Sequence edits in a minibinder against RNA 2',3'-cyclic phosphodiesterase

The target is RNA 2',3'-cyclic phosphodiesterase from the Parcubacteria group.

Target sequence: MNSKRLFIALNLPTEAKAELVRLIDDLRTGRTGVKWCQEENLHLTLHFLGYMGDDQADQVKLLAQSLSGKFGQIQFNFGYLGGFPNLARPRVIFVEFEQIGSKSIYKLQQLLGQGLAKLNLAVDQRPWQSHITLGRVKDYSRAPVKIAKKNLNISQKHFVISTFDLMESQLKPTGAEYFKVASYNL

Starting binder sequence: MKKKDYKELKKLAKKLIKVAKKVLKNKEYDKKLDKEFNKLKEALAEQLKKYVKNEYEIYQFIYYLGKELKFGQVEMDDFQDAVEDYLRELKKAQ

Predicted complex (target, then binder):
């Protein structure tokens, strides 16, 4: 089978990733039971696509191209620290992605979803939530699970994203490795 | 928590975990299996509403786990442990 595991994402600019690395470093103390995301893997997922052959991947590329250039650059900052299912005992620790001045990223995500559905590809019908995964709890005995809500100072800066990307995920024994397959202007 | 409710939650979780193993094993999209997985997630969410006041918390838990597992961003052992741990902690809190 010549299939690749694909997803569509916004890759964060270097300065934004640096802010998240500082946040992760603060959170890492006393939480050795958490597997924290590597800087290069920090991203905002728009859609998980799953395994696809070349023909399906080509159809996704055509869909993405049809939406290219329709949204303009996205300005954003980071919102609150969060956790799934909650901050008291999270399995996943994340930070919110907050677009400044517009909600057009939700429209992009919605239009991509509609196109994927027309291609008979899996699409989650539930409302999408913009978040960036920071880490996953692996061992609660070595991870104080309660994370207090805090007003994060990392959101004072505005950041800009100009592209959305088709990405490949390769699962390795050491974790997932991500590769950019194609890039499209917002 | 009522004994019958906890038994029902565990029954749904067991079914969900079984279907999740099939989802992770597949290398191709299976519409019937995806529909079954989603049905079980909604059934579990509905039962959790009896005991979890913050429905957004239920949604985030089910949404995240379902998405991350289906696309290989959560290992099967992590998924099973997360579901079982959540139910165990919920029972303790009642």

All structures and binding outcomes described here are computed predictions, and none comes from an experiment.

In trial 1, our model suggests that E57Y/E68L hinders recognition of the target. Both positions lie in binder helix 3, where Glu57 rests against target Pro85 and hydrogen-bonds to Asn86, and Glu68 forms a salt bridge with target Arg136. With both carboxylates gone, the binder cannot be placed reliably. Either loss could be responsible, and the starting sequence remains the working design.

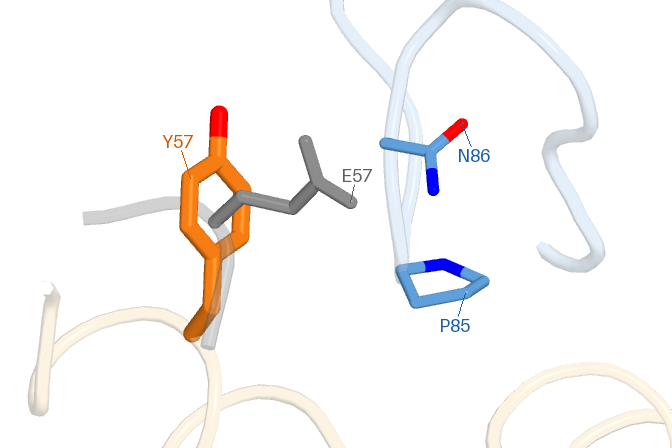
E57Y beside target Pro85 and Asn86, with the old side chain in gray, the new one in orange and target residues in blue. In every panel, a dashed line is a polar contact in that particular model; some don't hold up in repeat predictions, and the text doesn't count them.

Trial 2 makes the edit V74A, which is predicted to reduce binding. Val74 sits in the binder loop between helices 3 and 4 and has no lasting contact with the target, yet the alanine variant finds no well-defined binding mode. The contacts do not explain this, though valine may help to shape the loop.

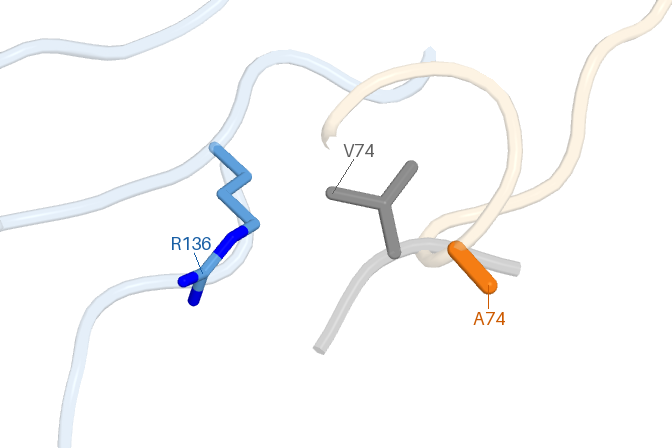
V74A laid onto the working design's pose, near target Arg136.

Following E68Y/E89D in trial 3, the complex shows impaired binding in the model. Binder Glu68 pairs with target Arg136, and Glu89, in binder helix 4, with target Arg89. Tyrosine removes the first charge, while aspartate keeps the second on a shorter side chain. Both salt bridges may suffer, but the variant's placement is uncertain and the two effects cannot be separated.

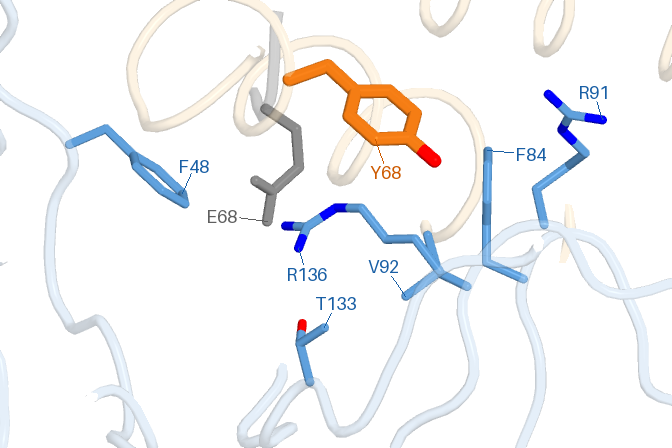
E68Y among target Phe48, Phe84, Arg91, Val92, Thr133 and Arg136.

In trial 4, the computed effect of G72Y on binding is negative. Gly72, in the same binder loop as Val74, only grazes target Arg5 and Leu171, and no dependable complex emerges with tyrosine. The ring may lack room, or the loop may need a backbone conformation that glycine adopts more easily.

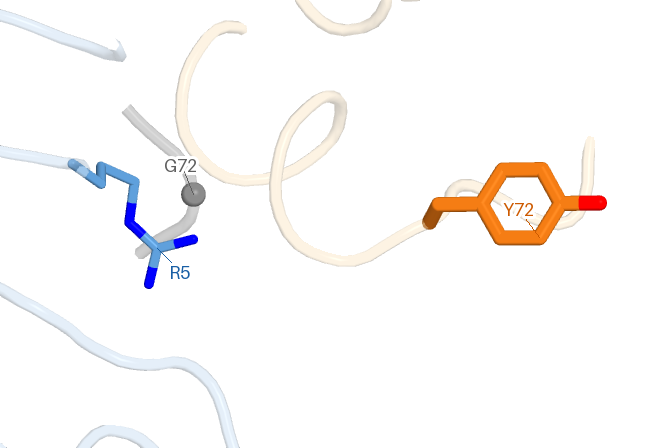
G72Y laid onto the working design's pose, near target Arg5.

In trial 5, the model suggests that Y59Q enhances recognition of the target. Tyr59, in binder helix 3, lies against target Arg126 and hydrogen-bonds to the backbone of Pro127, whereas glutamine merely brushes Arg126 and Gln129. The gains appear elsewhere: binder Tyr29 meets target Gln56, binder Asp34 meets target Ala122, and binder Lys41 forms a salt bridge with target Asp124. Binder Tyr63 and Asp78 lose their packing against target Asp124 and Lys138, respectively. Removing the ring may let the binder settle into a better overall fit. Y59Q enters the working design.

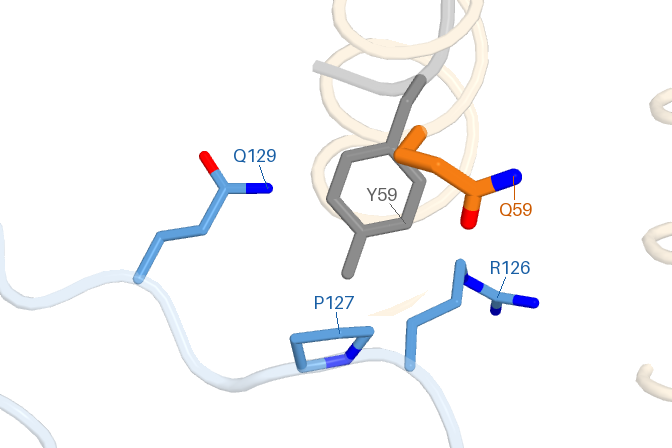
Y59Q with target Arg126, Pro127 and Gln129.

Trial 6 introduces Q60A/F71V, which is expected to boost binding. Both sites are in binder helix 3. Ala60 keeps the contact with target Phe84 but gives up glutamine's hydrogen bond to Gln129. Val71 retains phenylalanine's contacts with target Phe7, Phe48 and Tyr178, loses His43, and adds backbone hydrogen bonds to target Arg5 and Ser169. Elsewhere, binder Tyr29 gains target Ser3 and Tyr51, while binder Lys67 loses both a hydrogen bond to target Thr133 and its closeness to the like-charged Arg136. Smaller side chains may seat the helix better, although neither edit can be credited alone. Both are carried forward.

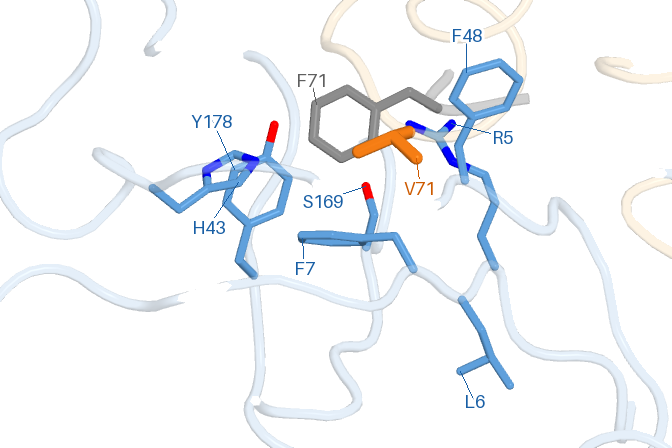
F71V with target Arg5, Phe7, His43, Phe48, Ser169 and Tyr178.

Following K70R in trial 7, the complex shows greatly impaired predicted binding. Lys70, in binder helix 3, touches target Phe48 and Gly50 and makes a backbone hydrogen bond to target Arg5. Arginine keeps only Phe48. Binder Val71 also loses its bond to target Arg5, and binder Lys67 again approaches target Arg136. Since the charge is unchanged, the bulkier guanidinium group probably disturbs the local fit. Lys70 stays.

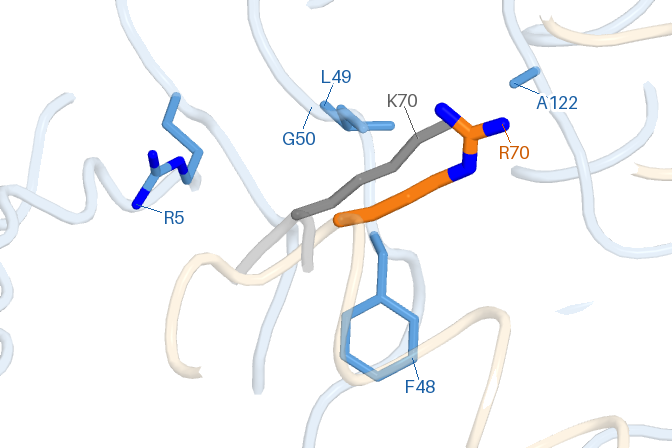
K70R with target Arg5, Phe48, Leu49, Gly50 and Ala122.

In trial 8, the modelled effect of Y29E/E42Q on binding is strongly negative. The binder loop residue Tyr29 lies against target Tyr51, Met52 and Gln56, and Glu42, in binder helix 2, forms a salt bridge with target Arg126. The variant has no trustworthy position on the target. Putting a charge in place of a packed ring and neutralizing a salt-bridge partner could each contribute.

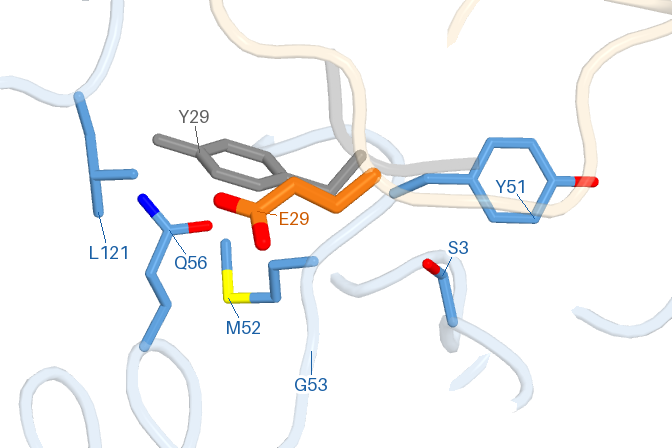
Y29E with target Ser3, Tyr51, Met52, Gln56 and Leu121.

In trial 9, our model suggests that Y56D severely hinders recognition of the target. Tyr56, in binder helix 3, both leans on and hydrogen-bonds to target Gln129. With aspartate, the binding mode is unresolved. A short, charged side chain presumably supplies neither the reach nor the surface of the ring.

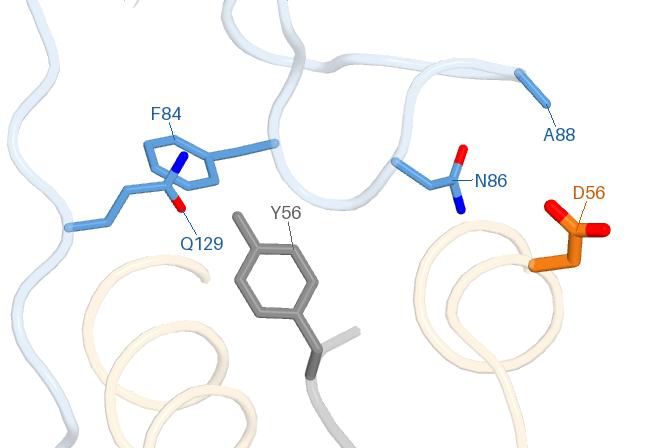
Y56D laid onto the working design's pose, with target Phe84, Asn86, Ala88 and Gln129.

Trial 10 applies E57T/E89G, which is predicted to reduce binding sharply. In the working design, Glu57 contacts target Pro85 and Glu89 contacts target Arg89, but the variant cannot be positioned with any certainty. Both replacements are shorter, uncharged and less favorable in a helix, so lost contact and weakened helices are both plausible causes.

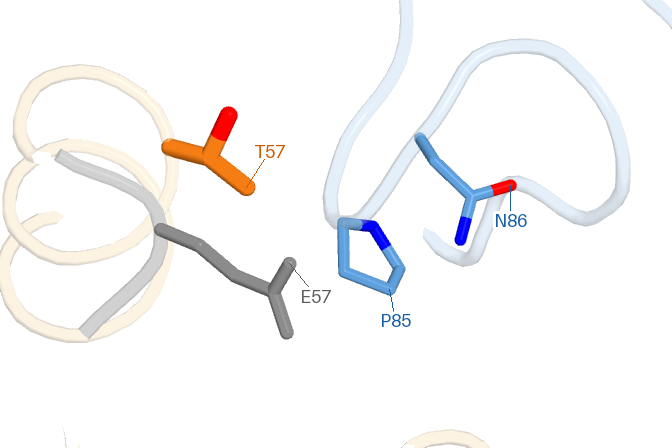
E57T beside target Pro85 and Asn86.

Following Y29F/K41S in trial 11, the complex shows much poorer computed binding. Phenylalanine keeps the ring that binder Tyr29 presents to target Tyr51, Met52 and Gln56, but lacks the hydroxyl. In binder helix 2, serine removes a lysine that pairs with target Asp124 while also lying near the positive Arg126. No reliable complex results, so the cost could come from the hydroxyl, the salt bridge or both.

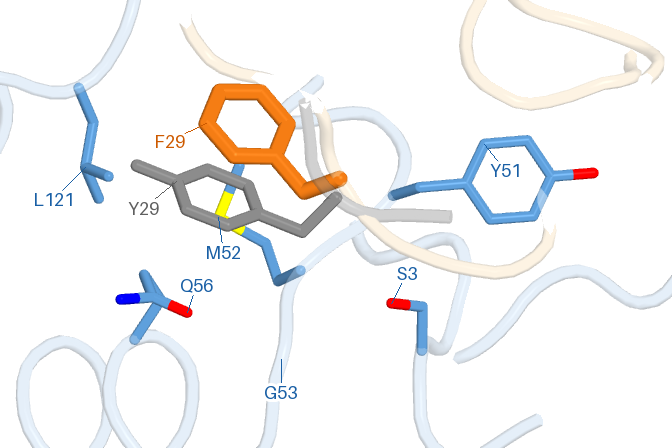
Y29F laid onto the working design's pose, with target Ser3, Tyr51, Met52, Gln56 and Leu121.

In trial 12, the predicted effect of F61I/Q73S on binding is positive. Ile61, in binder helix 3, touches target Pro85 as phenylalanine does. In the following loop, Gln73 rests against target Arg136, Gly175 and Ala176, whereas Ser73 makes a backbone hydrogen bond to Arg136 and a hydrogen bond to target Tyr178. Farther away, binder Lys27 gains hydrogen bonds to target Ser3 and Tyr51, and binder Tyr29 trades its Ser3 bond and some packing for a backbone-to-backbone bond with Tyr51. The added hydrogen bonding may explain the gain, though the share of each edit is unknown. Both join the working design.

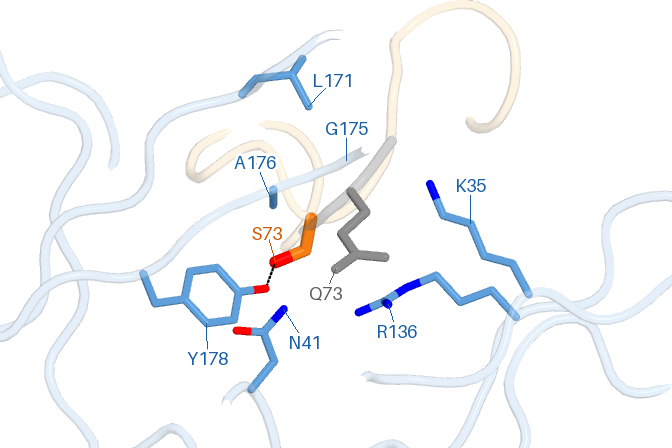
Q73S with target Arg136, Leu171, Gly175, Ala176 and Tyr178.

In trial 13, the model suggests that E89K greatly hinders recognition of the target. Binder Glu89 forms a salt bridge with target Arg89, and the lysine variant has no settled placement. Reversing the charge likely turns attraction into repulsion. Together with the paired edits to aspartate and glycine, this is consistent with a need for both the charge and the length of glutamate.

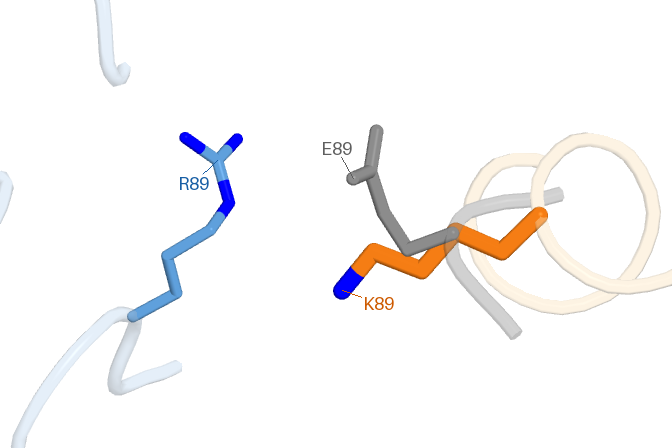
E89K beside target Arg89.

Trial 14 makes the edit E68R, which is expected to reduce binding substantially. Binder Glu68 touches target Phe48 and pairs with target Arg136, and with arginine no credible arrangement is found. Leucine, tyrosine and arginine all remove this negative charge and all occur in poorer designs. That points to the salt bridge, although only arginine is tested alone.

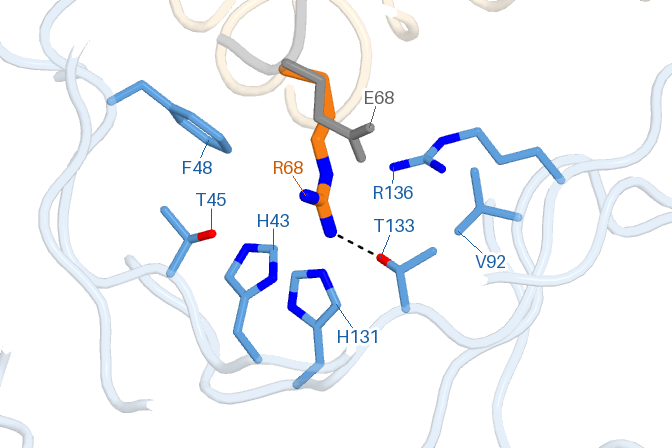
E68R among target His43, Thr45, Phe48, His131, Thr133 and Arg136.

Following E28W/K31N in trial 15, the modelled complex shows impaired binding. At binder loop position 28, tryptophan extends glutamate's contact with target Met1 to Asn2 and Ser3. In binder helix 2, Lys31 hydrogen-bonds to target Asn120 and lies against Val123, whereas asparagine only skims Asn120 and Ala122. The hydrogen bonds from binder Lys27 to target Tyr51 and from binder Tyr29 to target Gln56 also disappear. Extra contact with a possibly mobile chain end seems not to repay these losses, and neither edit is kept.

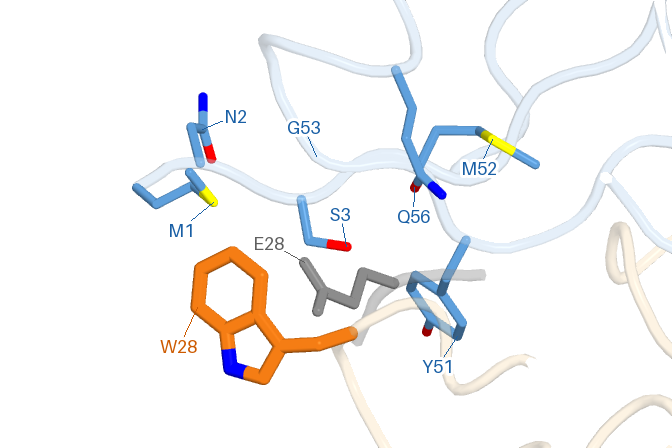
E28W with target Met1, Asn2, Ser3, Tyr51 and Gln56.

In trial 16, the computed effect of K67L on binding is positive. Lys67, in binder helix 3, contacts target Phe48 and forms a salt bridge with target Asp124. Leucine keeps only the Phe48 contact. A nonpolar side chain may suit this aromatic neighbor better, avoiding the cost of partly burying a charge, and leucine is also a good helix former. The edit is retained.

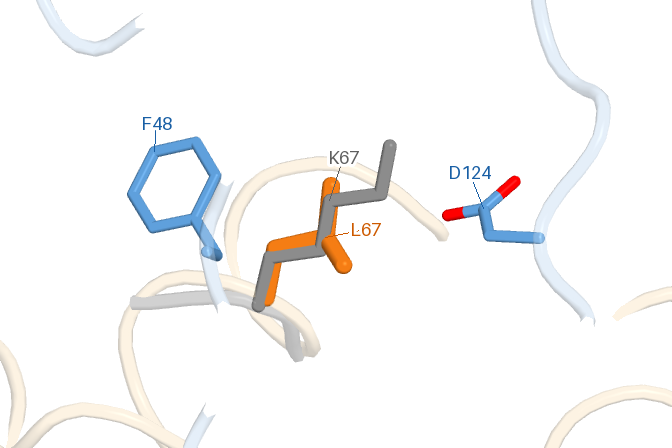
K67L with target Phe48 and Asp124.

The best design carries Y59Q/Q60A/F61I/K67L/F71V/Q73S. It is predicted to bind far better than the starting design, and its interface is modelled with confidence.

Final binder sequence: MKKKDYKELKKLAKKLIKVAKKVLKNKEYDKKLDKEFNKLKEALAEQLKKYVKNEYEIQAIIYYLGLELKVGSVEMDDFQDAVEDYLRELKKAQ

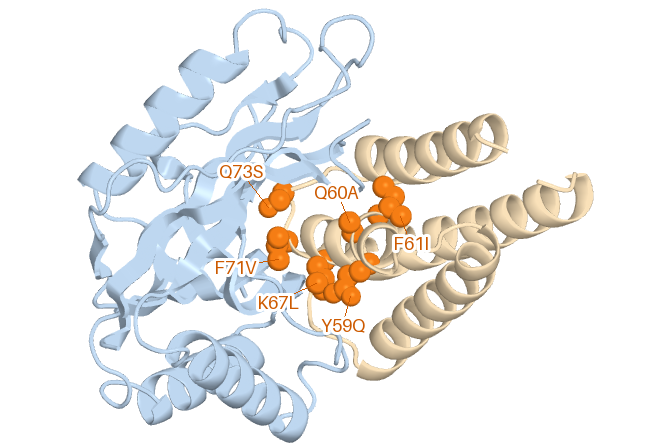
The whole final complex, with the target in pale blue, the binder in pale orange and side chains that differ from the start as orange spheres.

Against this target, the predictions favor a binder whose helix 3 presents small to medium nonpolar side chains to two patches: Ala60 and Ile61 at target Phe84 and Pro85, and Leu67 and Val71 at target Phe48. Binder Tyr64, which no trial alters, spans both patches and hydrogen-bonds to target His131 and Thr133. On the same helix, tyrosine is preferred to aspartate at 56, glutamine to tyrosine at 59, and lysine to arginine at 70.

Around this core, the predictions favor acidic side chains facing the target's basic ones, most clearly binder Glu68 at target Arg136 and binder Glu89 at target Arg89. Binder Asp78, Asp81 and Asp85 add untested salt bridges with target Lys138, Arg91 and Arg89. The binder loop after helix 3 does best with Gly72, a small hydrogen-bonding Ser73, and Val74. Binder Tyr29, Lys31 and Glu57 combine packing with hydrogen bonds and appear worth keeping, though the evidence comes only from paired edits. The changes to avoid are charge reversal at binder positions 68 and 89, added bulk at 70 and 72, and trimming the side chains at 56 and 74.